The target is an FMN-binding domain-containing protein from a bioreactor metagenome.

Target sequence: MVEKNFDTRGWKTEFSITVVDGKITESAYENVNEAGAKKSEDADYQARMVEKAGVGPADYFPALNNQLVEKQDPEAVEVVTGATGSSDTFKKYAPMLVEAAEAGDTTTIEIDNVVEEE

Starting minibinder: QSFEKLKAELLDLMATFEMEPSEEELQFVASQMRNVESGNASKEFKRKMRRFLDKDQQEVFVANAKKSFREMEAALQ

Every structure here is predicted, and every verdict on binding is computed from those models rather than measured.

## Variant 1: E18G

E18G, in the loop after the binder's helix 1, leaves predicted binding about level with the starting design, our first reference. The glutamate lies against target R48 and forms a salt bridge with it, whereas glycine only grazes it. Binder T16 picks up contact with target E51, so the bridge may be either dispensable or compensated. The swap is not kept.

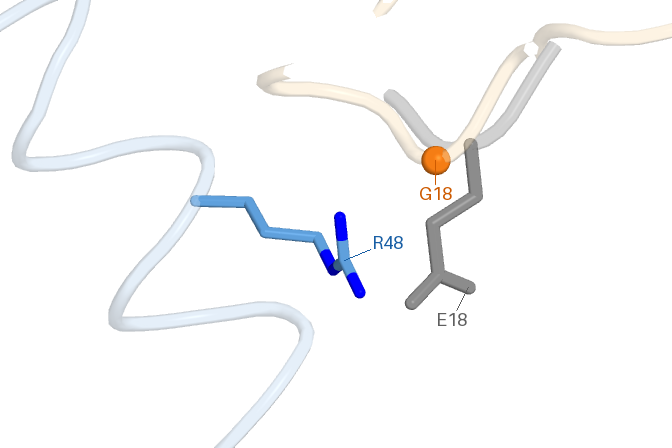
E18G beside target R48, with the old side chain in gray, the new one in orange and target residues in blue. Throughout, dashed lines are the polar contacts of just the one model drawn; the text goes by what most predictions agree on, which may be fewer bonds.

## Variant 2: R50M

R50M, in helix 3, gives a poorer predicted binder and is dropped. Methionine keeps the backbone hydrogen bond to target T8 and the packing against E116, but it cannot replace arginine's hydrogen bonds to the backbone of target E116 and E117. Binder R51 also loses its backbone bond to target R9. This site seems to need a hydrogen-bond donor as well as a long side chain.

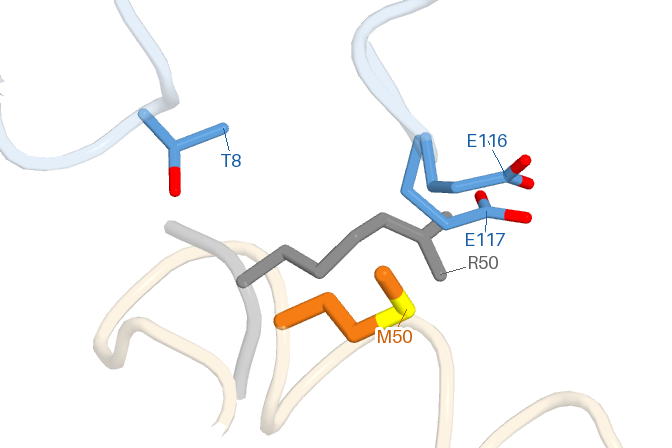
R50M with target T8, E116 and E117.

## Variant 3: R47K

With R47K, a turn earlier in helix 3, predicted binding is essentially unchanged. Both residues rest against target E118, suggesting that either long, positive side chain suits the target's acidic tail. The reference keeps R47.

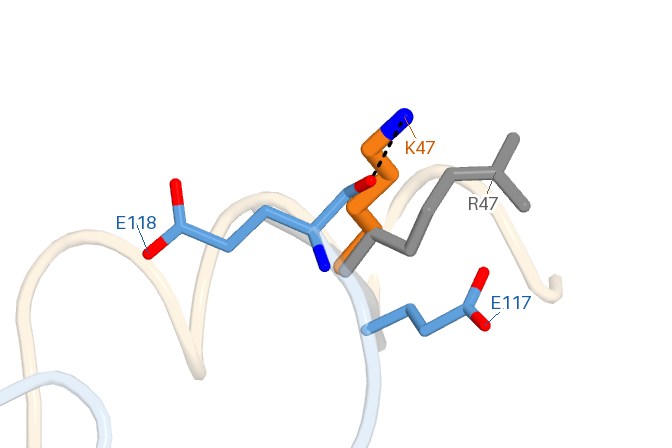
R47K with target E117 and E118.

## Variant 4: D54E and E59M

Combining D54E, in the loop before helix 4, with E59M, within that helix, makes predicted binding far weaker. In the reference, D54 forms a salt bridge with target K39, hydrogen-bonds to Y45 and nestles against R9 and Y45. Binder E59 lies along target G82 to T84, hydrogen-bonding to T84 and G85.

The variant cannot be placed reliably, so its contacts are unknown. A longer acid could misalign the first network and methionine could not sustain the second, but the pair does not separate these effects. Both swaps are discarded.

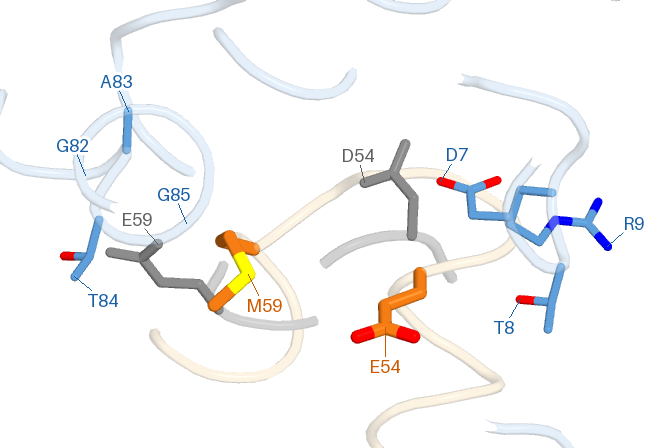
D54E and E59M laid onto the reference pose, with target D7 to R9 and G82 to G85.

## Variant 5: Q57M

Q57M, in helix 4, performs much like the reference in silico. Methionine retains glutamine's contact with target Y45 and also reaches R9. Binder F17 gains a backbone bond to target R9 and contact with M49, while binder R50 and R51 lose bonds to target E117 and R9, respectively. The gains and losses may cancel, and Q57 stays.

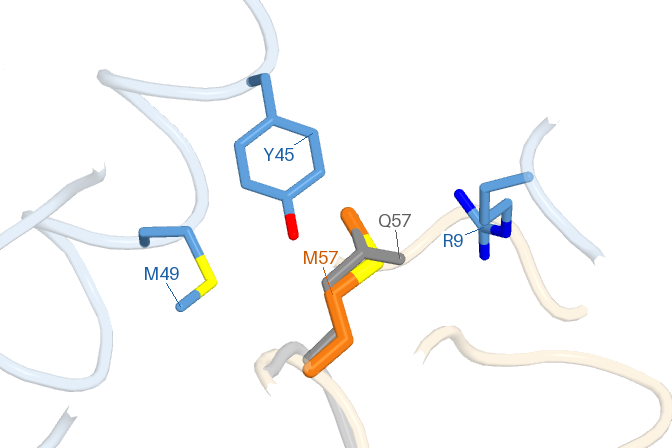
Q57M with target R9, Y45 and M49.

## Variant 6: Q27R and Q57M

Pairing Q57M with Q27R, in helix 2, makes no appreciable difference to predicted binding. Neither residue at binder position 27 engages the target consistently, and M57 again lies against target R9 and Y45. The extra charge appears to add little, and neither swap is retained.

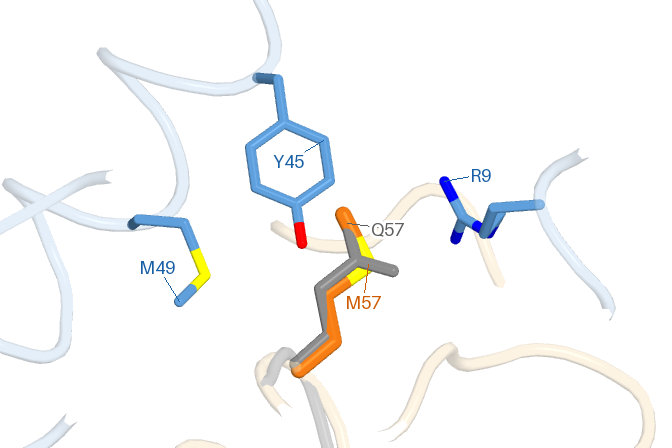
Q57M in the double variant, with target R9, Y45 and M49.

## Variant 7: Q32H and G39D

The variant carrying Q32H in helix 2 and G39D in the following loop underperforms in silico and is set aside. Neither position holds a lasting target contact before or after, yet binder R50 loses its bond to the backbone of target E117, and binder R51 its bond to target R9. Replacing a flexible loop glycine might shift helix 3, though that is conjecture and either swap could be responsible.

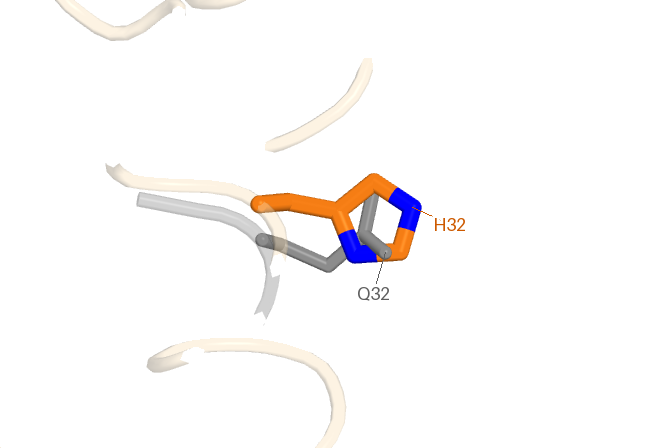
Q32H, with no target residue near enough to draw.

## Variant 8: R51G and D54S

R51G in helix 3, together with D54S in the next loop, is expected to give a far weaker binder. In the reference, R51 bonds through its backbone to target R9, and binder D54 engages target R9, K39 and Y45. The variant has no trustworthy docking to compare. Serine lacks the charge for a salt bridge, while glycine could loosen the helix, so both are plausible causes. Neither goes forward.

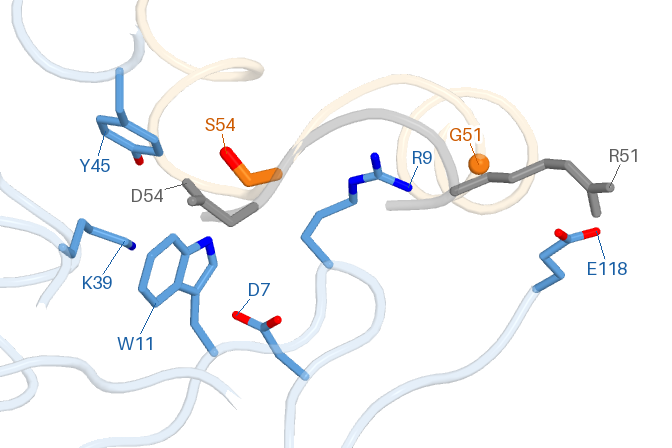
D54S and R51G laid onto the reference pose, with target D7, R9, W11, K39, Y45 and E118.

## Variant 9: E18D

Shortening the loop acid with E18D leaves predicted binding about where it was. Aspartate preserves the salt bridge to target R48 but gives up the packing, and binder F17 gains contact with target M49. As with glycine, the model seems to depend little on this side chain. The starting design remains the reference.

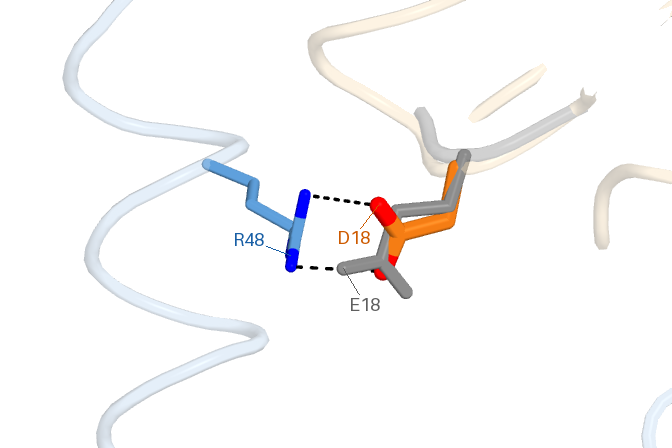
E18D beside target R48.

## Variant 10: A30L and K48W

A30L in helix 2 and K48W in helix 3 together yield a better predicted binder, which becomes the reference. Neither position makes a persistent target contact in either form. Elsewhere, binder D12 comes close to the like-charged target E51, and binder F17 loses its packing against target K52, which hardly explains a gain. The larger hydrophobic side chains might steady the binder's own helices, but neither can be credited alone.

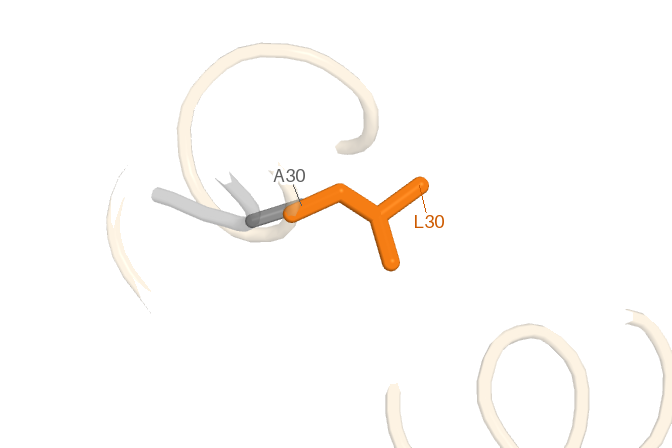
A30L, with no target residue within drawing range.

## Variant 11: L13S

L13S, in helix 1, is on a par with the new reference in silico. Leucine leans on target K52, which serine scarcely reaches. Binder F17 regains contact with that lysine and binder T16 hydrogen-bonds to target E51, so the neighbours may make up the difference. L13 stays.

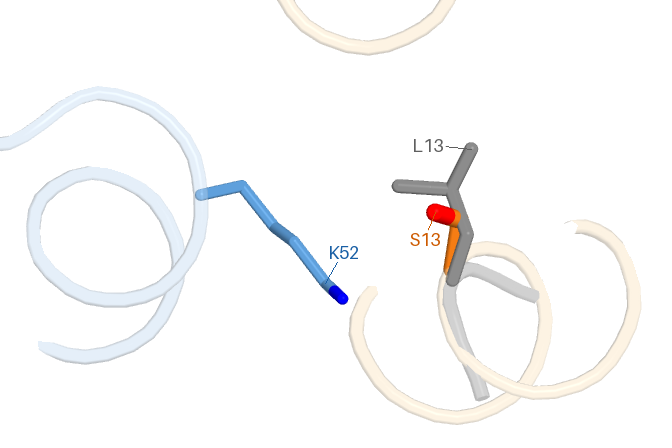
L13S beside target K52.

## Variant 12: D12E

Predicted binding hardly moves with D12E, also in helix 1. Aspartate forms a salt bridge with target K52 but sits near the negative E51, whereas glutamate only brushes K52. Losing an attraction and a repulsion together may be an even trade. The swap is not adopted.

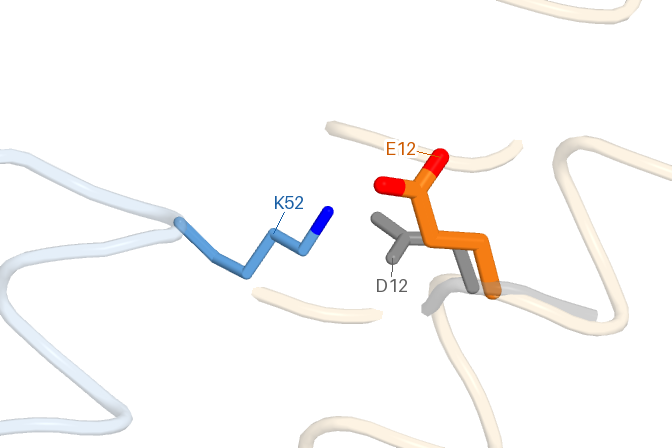
D12E beside target K52.

## Variant 13: Q1S

Q1S, at the binder's N-terminus, outperforms the reference in silico. Neither glutamine nor serine has a stable contact with the target, so the interface offers no explanation. The reference now carries Q1S, A30L and K48W.

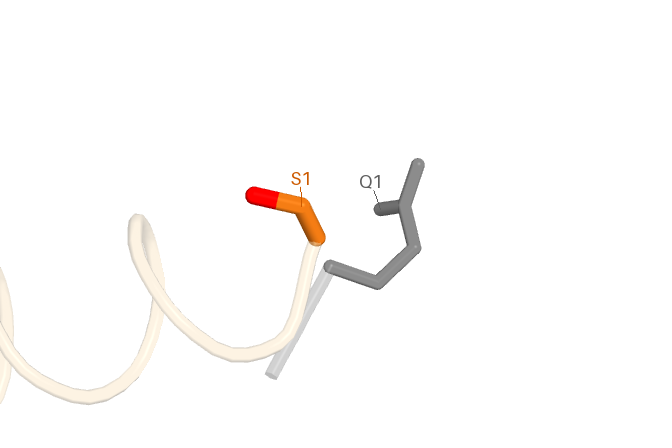
Q1S, with no target residue close enough to show.

## Variant 14: F17S and N64W

With F17S in helix 1 and N64W in helix 4, the design is a far poorer predicted binder. N64 lies against target K52 and hydrogen-bonds to its backbone, while tryptophan holds no regular contact. Binder F17 only skims target R48, M49 and K52, and serine instead bonds to target R9.

Helix 1 appears to resettle. Binder T16 loses its hold on target R48 and K52, and binder E18 its packing against R48. Binder D12 and A15 now meet that arginine, and binder R50 gains a salt bridge to target E116. These new contacts apparently fail to compensate, though the blame cannot be divided. Both swaps are dropped.

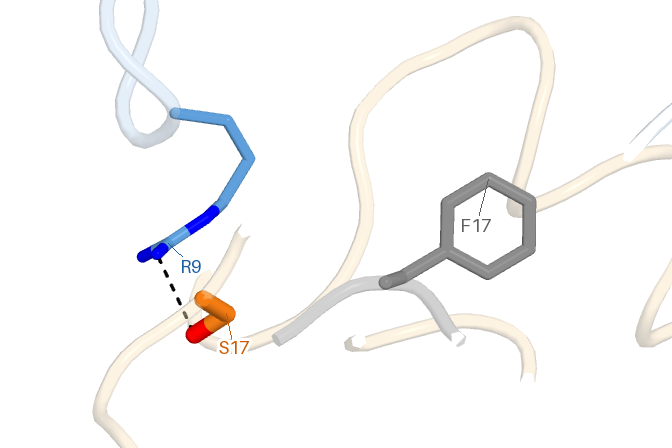
F17S with target R9, the old binder laid onto the new pose.

## Variant 15: E18G

Made on the current reference, E18G gives stronger predicted binding and is carried forward. As in variant 1, the salt bridge and packing with target R48 dwindle to a glancing contact, and binder T16 gains contact with target E51. These changes do not explain why the same swap was neutral before. Perhaps a more flexible loop helps only in the background of Q1S, A30L and K48W.

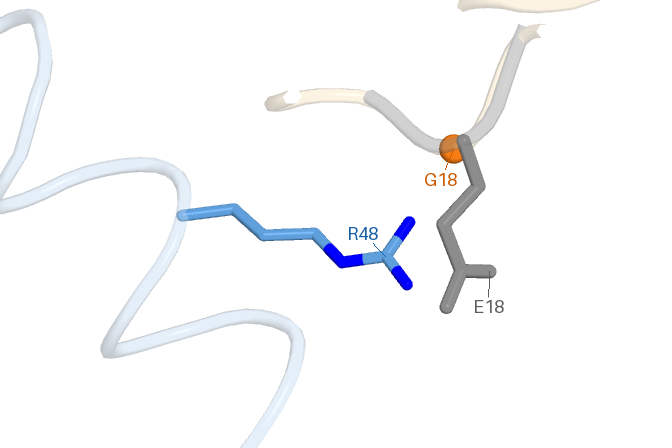
E18G in this background, beside target R48.

## Variant 16: K55R

K55R, at the start of helix 4, is expected to bind about as well as the reference. Arginine keeps lysine's contact with target G85 and adds hydrogen bonds to the G85 backbone and to T89. The cost of ordering and desolvating a long side chain may offset those bonds. K55 is retained.

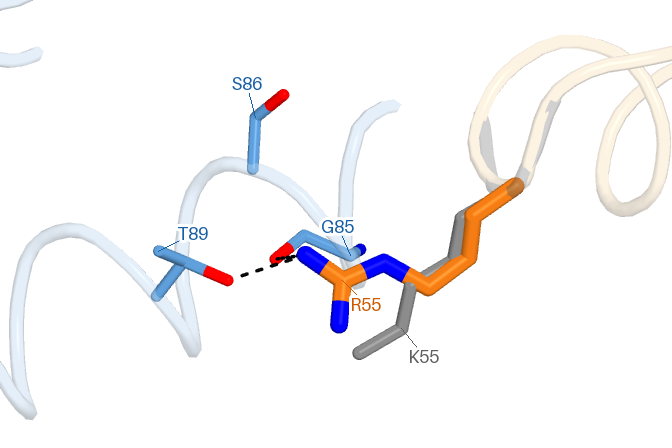
K55R with target G85, S86 and T89.

## Variant 17: L53I and D54S

The adjacent loop swaps L53I and D54S underperform by a wide margin in silico and are not kept. L53 only lightly meets target T8 and R9, whereas binder D54 engages target R9, K39 and Y45 despite the nearby negative charge of D7. The variant's placement is too uncertain to read contacts from. Loss of D54 is the natural suspect, although a beta-branched isoleucine could also distort the loop.

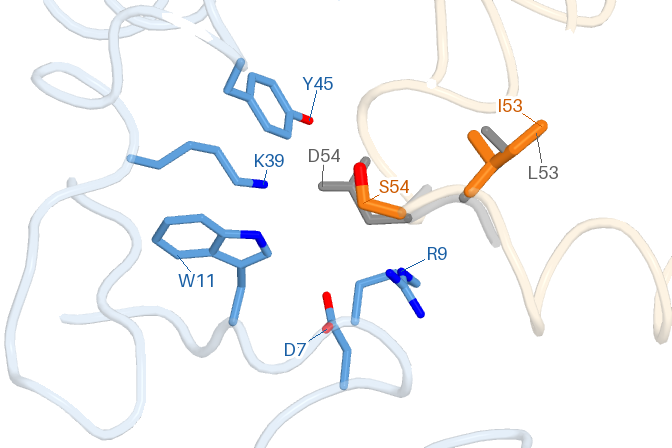
D54S and L53I laid onto the reference pose, with target D7, R9, W11, K39 and Y45.

## Variant 18: E59L

E59L, in helix 4, brings no clear change in predicted binding, so the reference stands. Leucine keeps contact with target T84 but forfeits the packing against G82 and A83 and the hydrogen bonds to T84 and G85. Binder D56 shifts from target Y60 to G85, possibly filling in. This tolerance points toward D54E as the problem in variant 4, though both the replacement at 59 and the background differ.

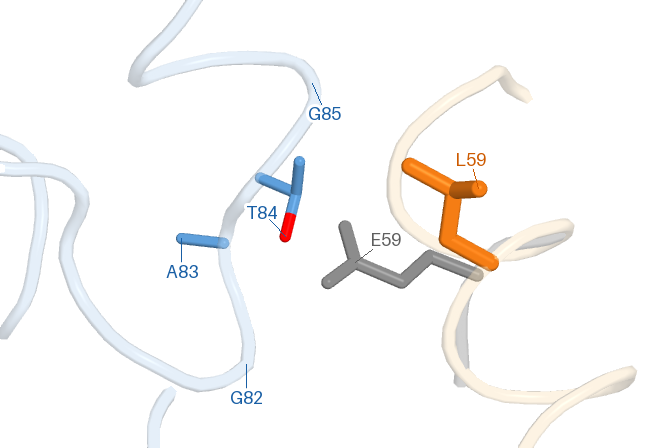
E59L with target G82, A83, T84 and G85.

## The resulting design

The overall best is variant 15, which carries Q1S, E18G, A30L and K48W. It is a far better predicted binder than the start, with a confidently modelled interface.

Final sequence: SSFEKLKAELLDLMATFGMEPSEEELQFVLSQMRNVESGNASKEFKRWMRRFLDKDQQEVFVANAKKSFREMEAALQ

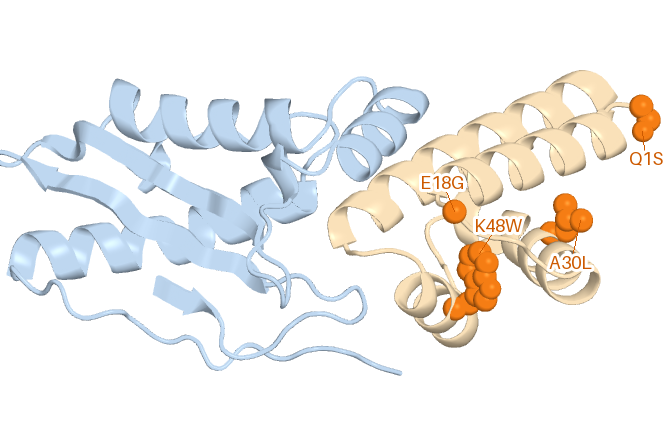
The whole final complex, with the target in pale blue, the binder in pale orange and side chains that differ from the start as orange spheres.

## What this target wants

The predictions favor a short acid at binder position 54, where aspartate meets target R9, K39 and Y45. Every variant replacing it fares far worse, although each carries a second swap. They also favor arginine over methionine at 50, probably because it can donate hydrogen bonds to the target's acidic tail. Nearby, the backbones of binder residues 50 to 52 bond to target T8 and R9, and either arginine or lysine serves at binder position 47.

Helix 4 supplies mixed chemistry in the models. Binder D56 bonds to target Y60 and S86, and the small hydrophobic V60 sits against target M49, K52 and A53, though neither was varied. Binder N64 offers an amide to the backbone of target K52, while T16 and F17 in helix 1 cover the target helix from R48 to K52. Replacing F17 with serine and N64 with tryptophan together is best avoided, as is combining Q32H with G39D.

The swaps tried singly at binder positions 12, 13, 55, 57 and 59 are tolerated, and extra hydrogen bonds do not guarantee stronger predicted binding. What the predictions favor is preserving the contacts around R50 and D54, with L30 and W48 as a pair and serine at position 1, all without steady target contact, and in that setting glycine at 18.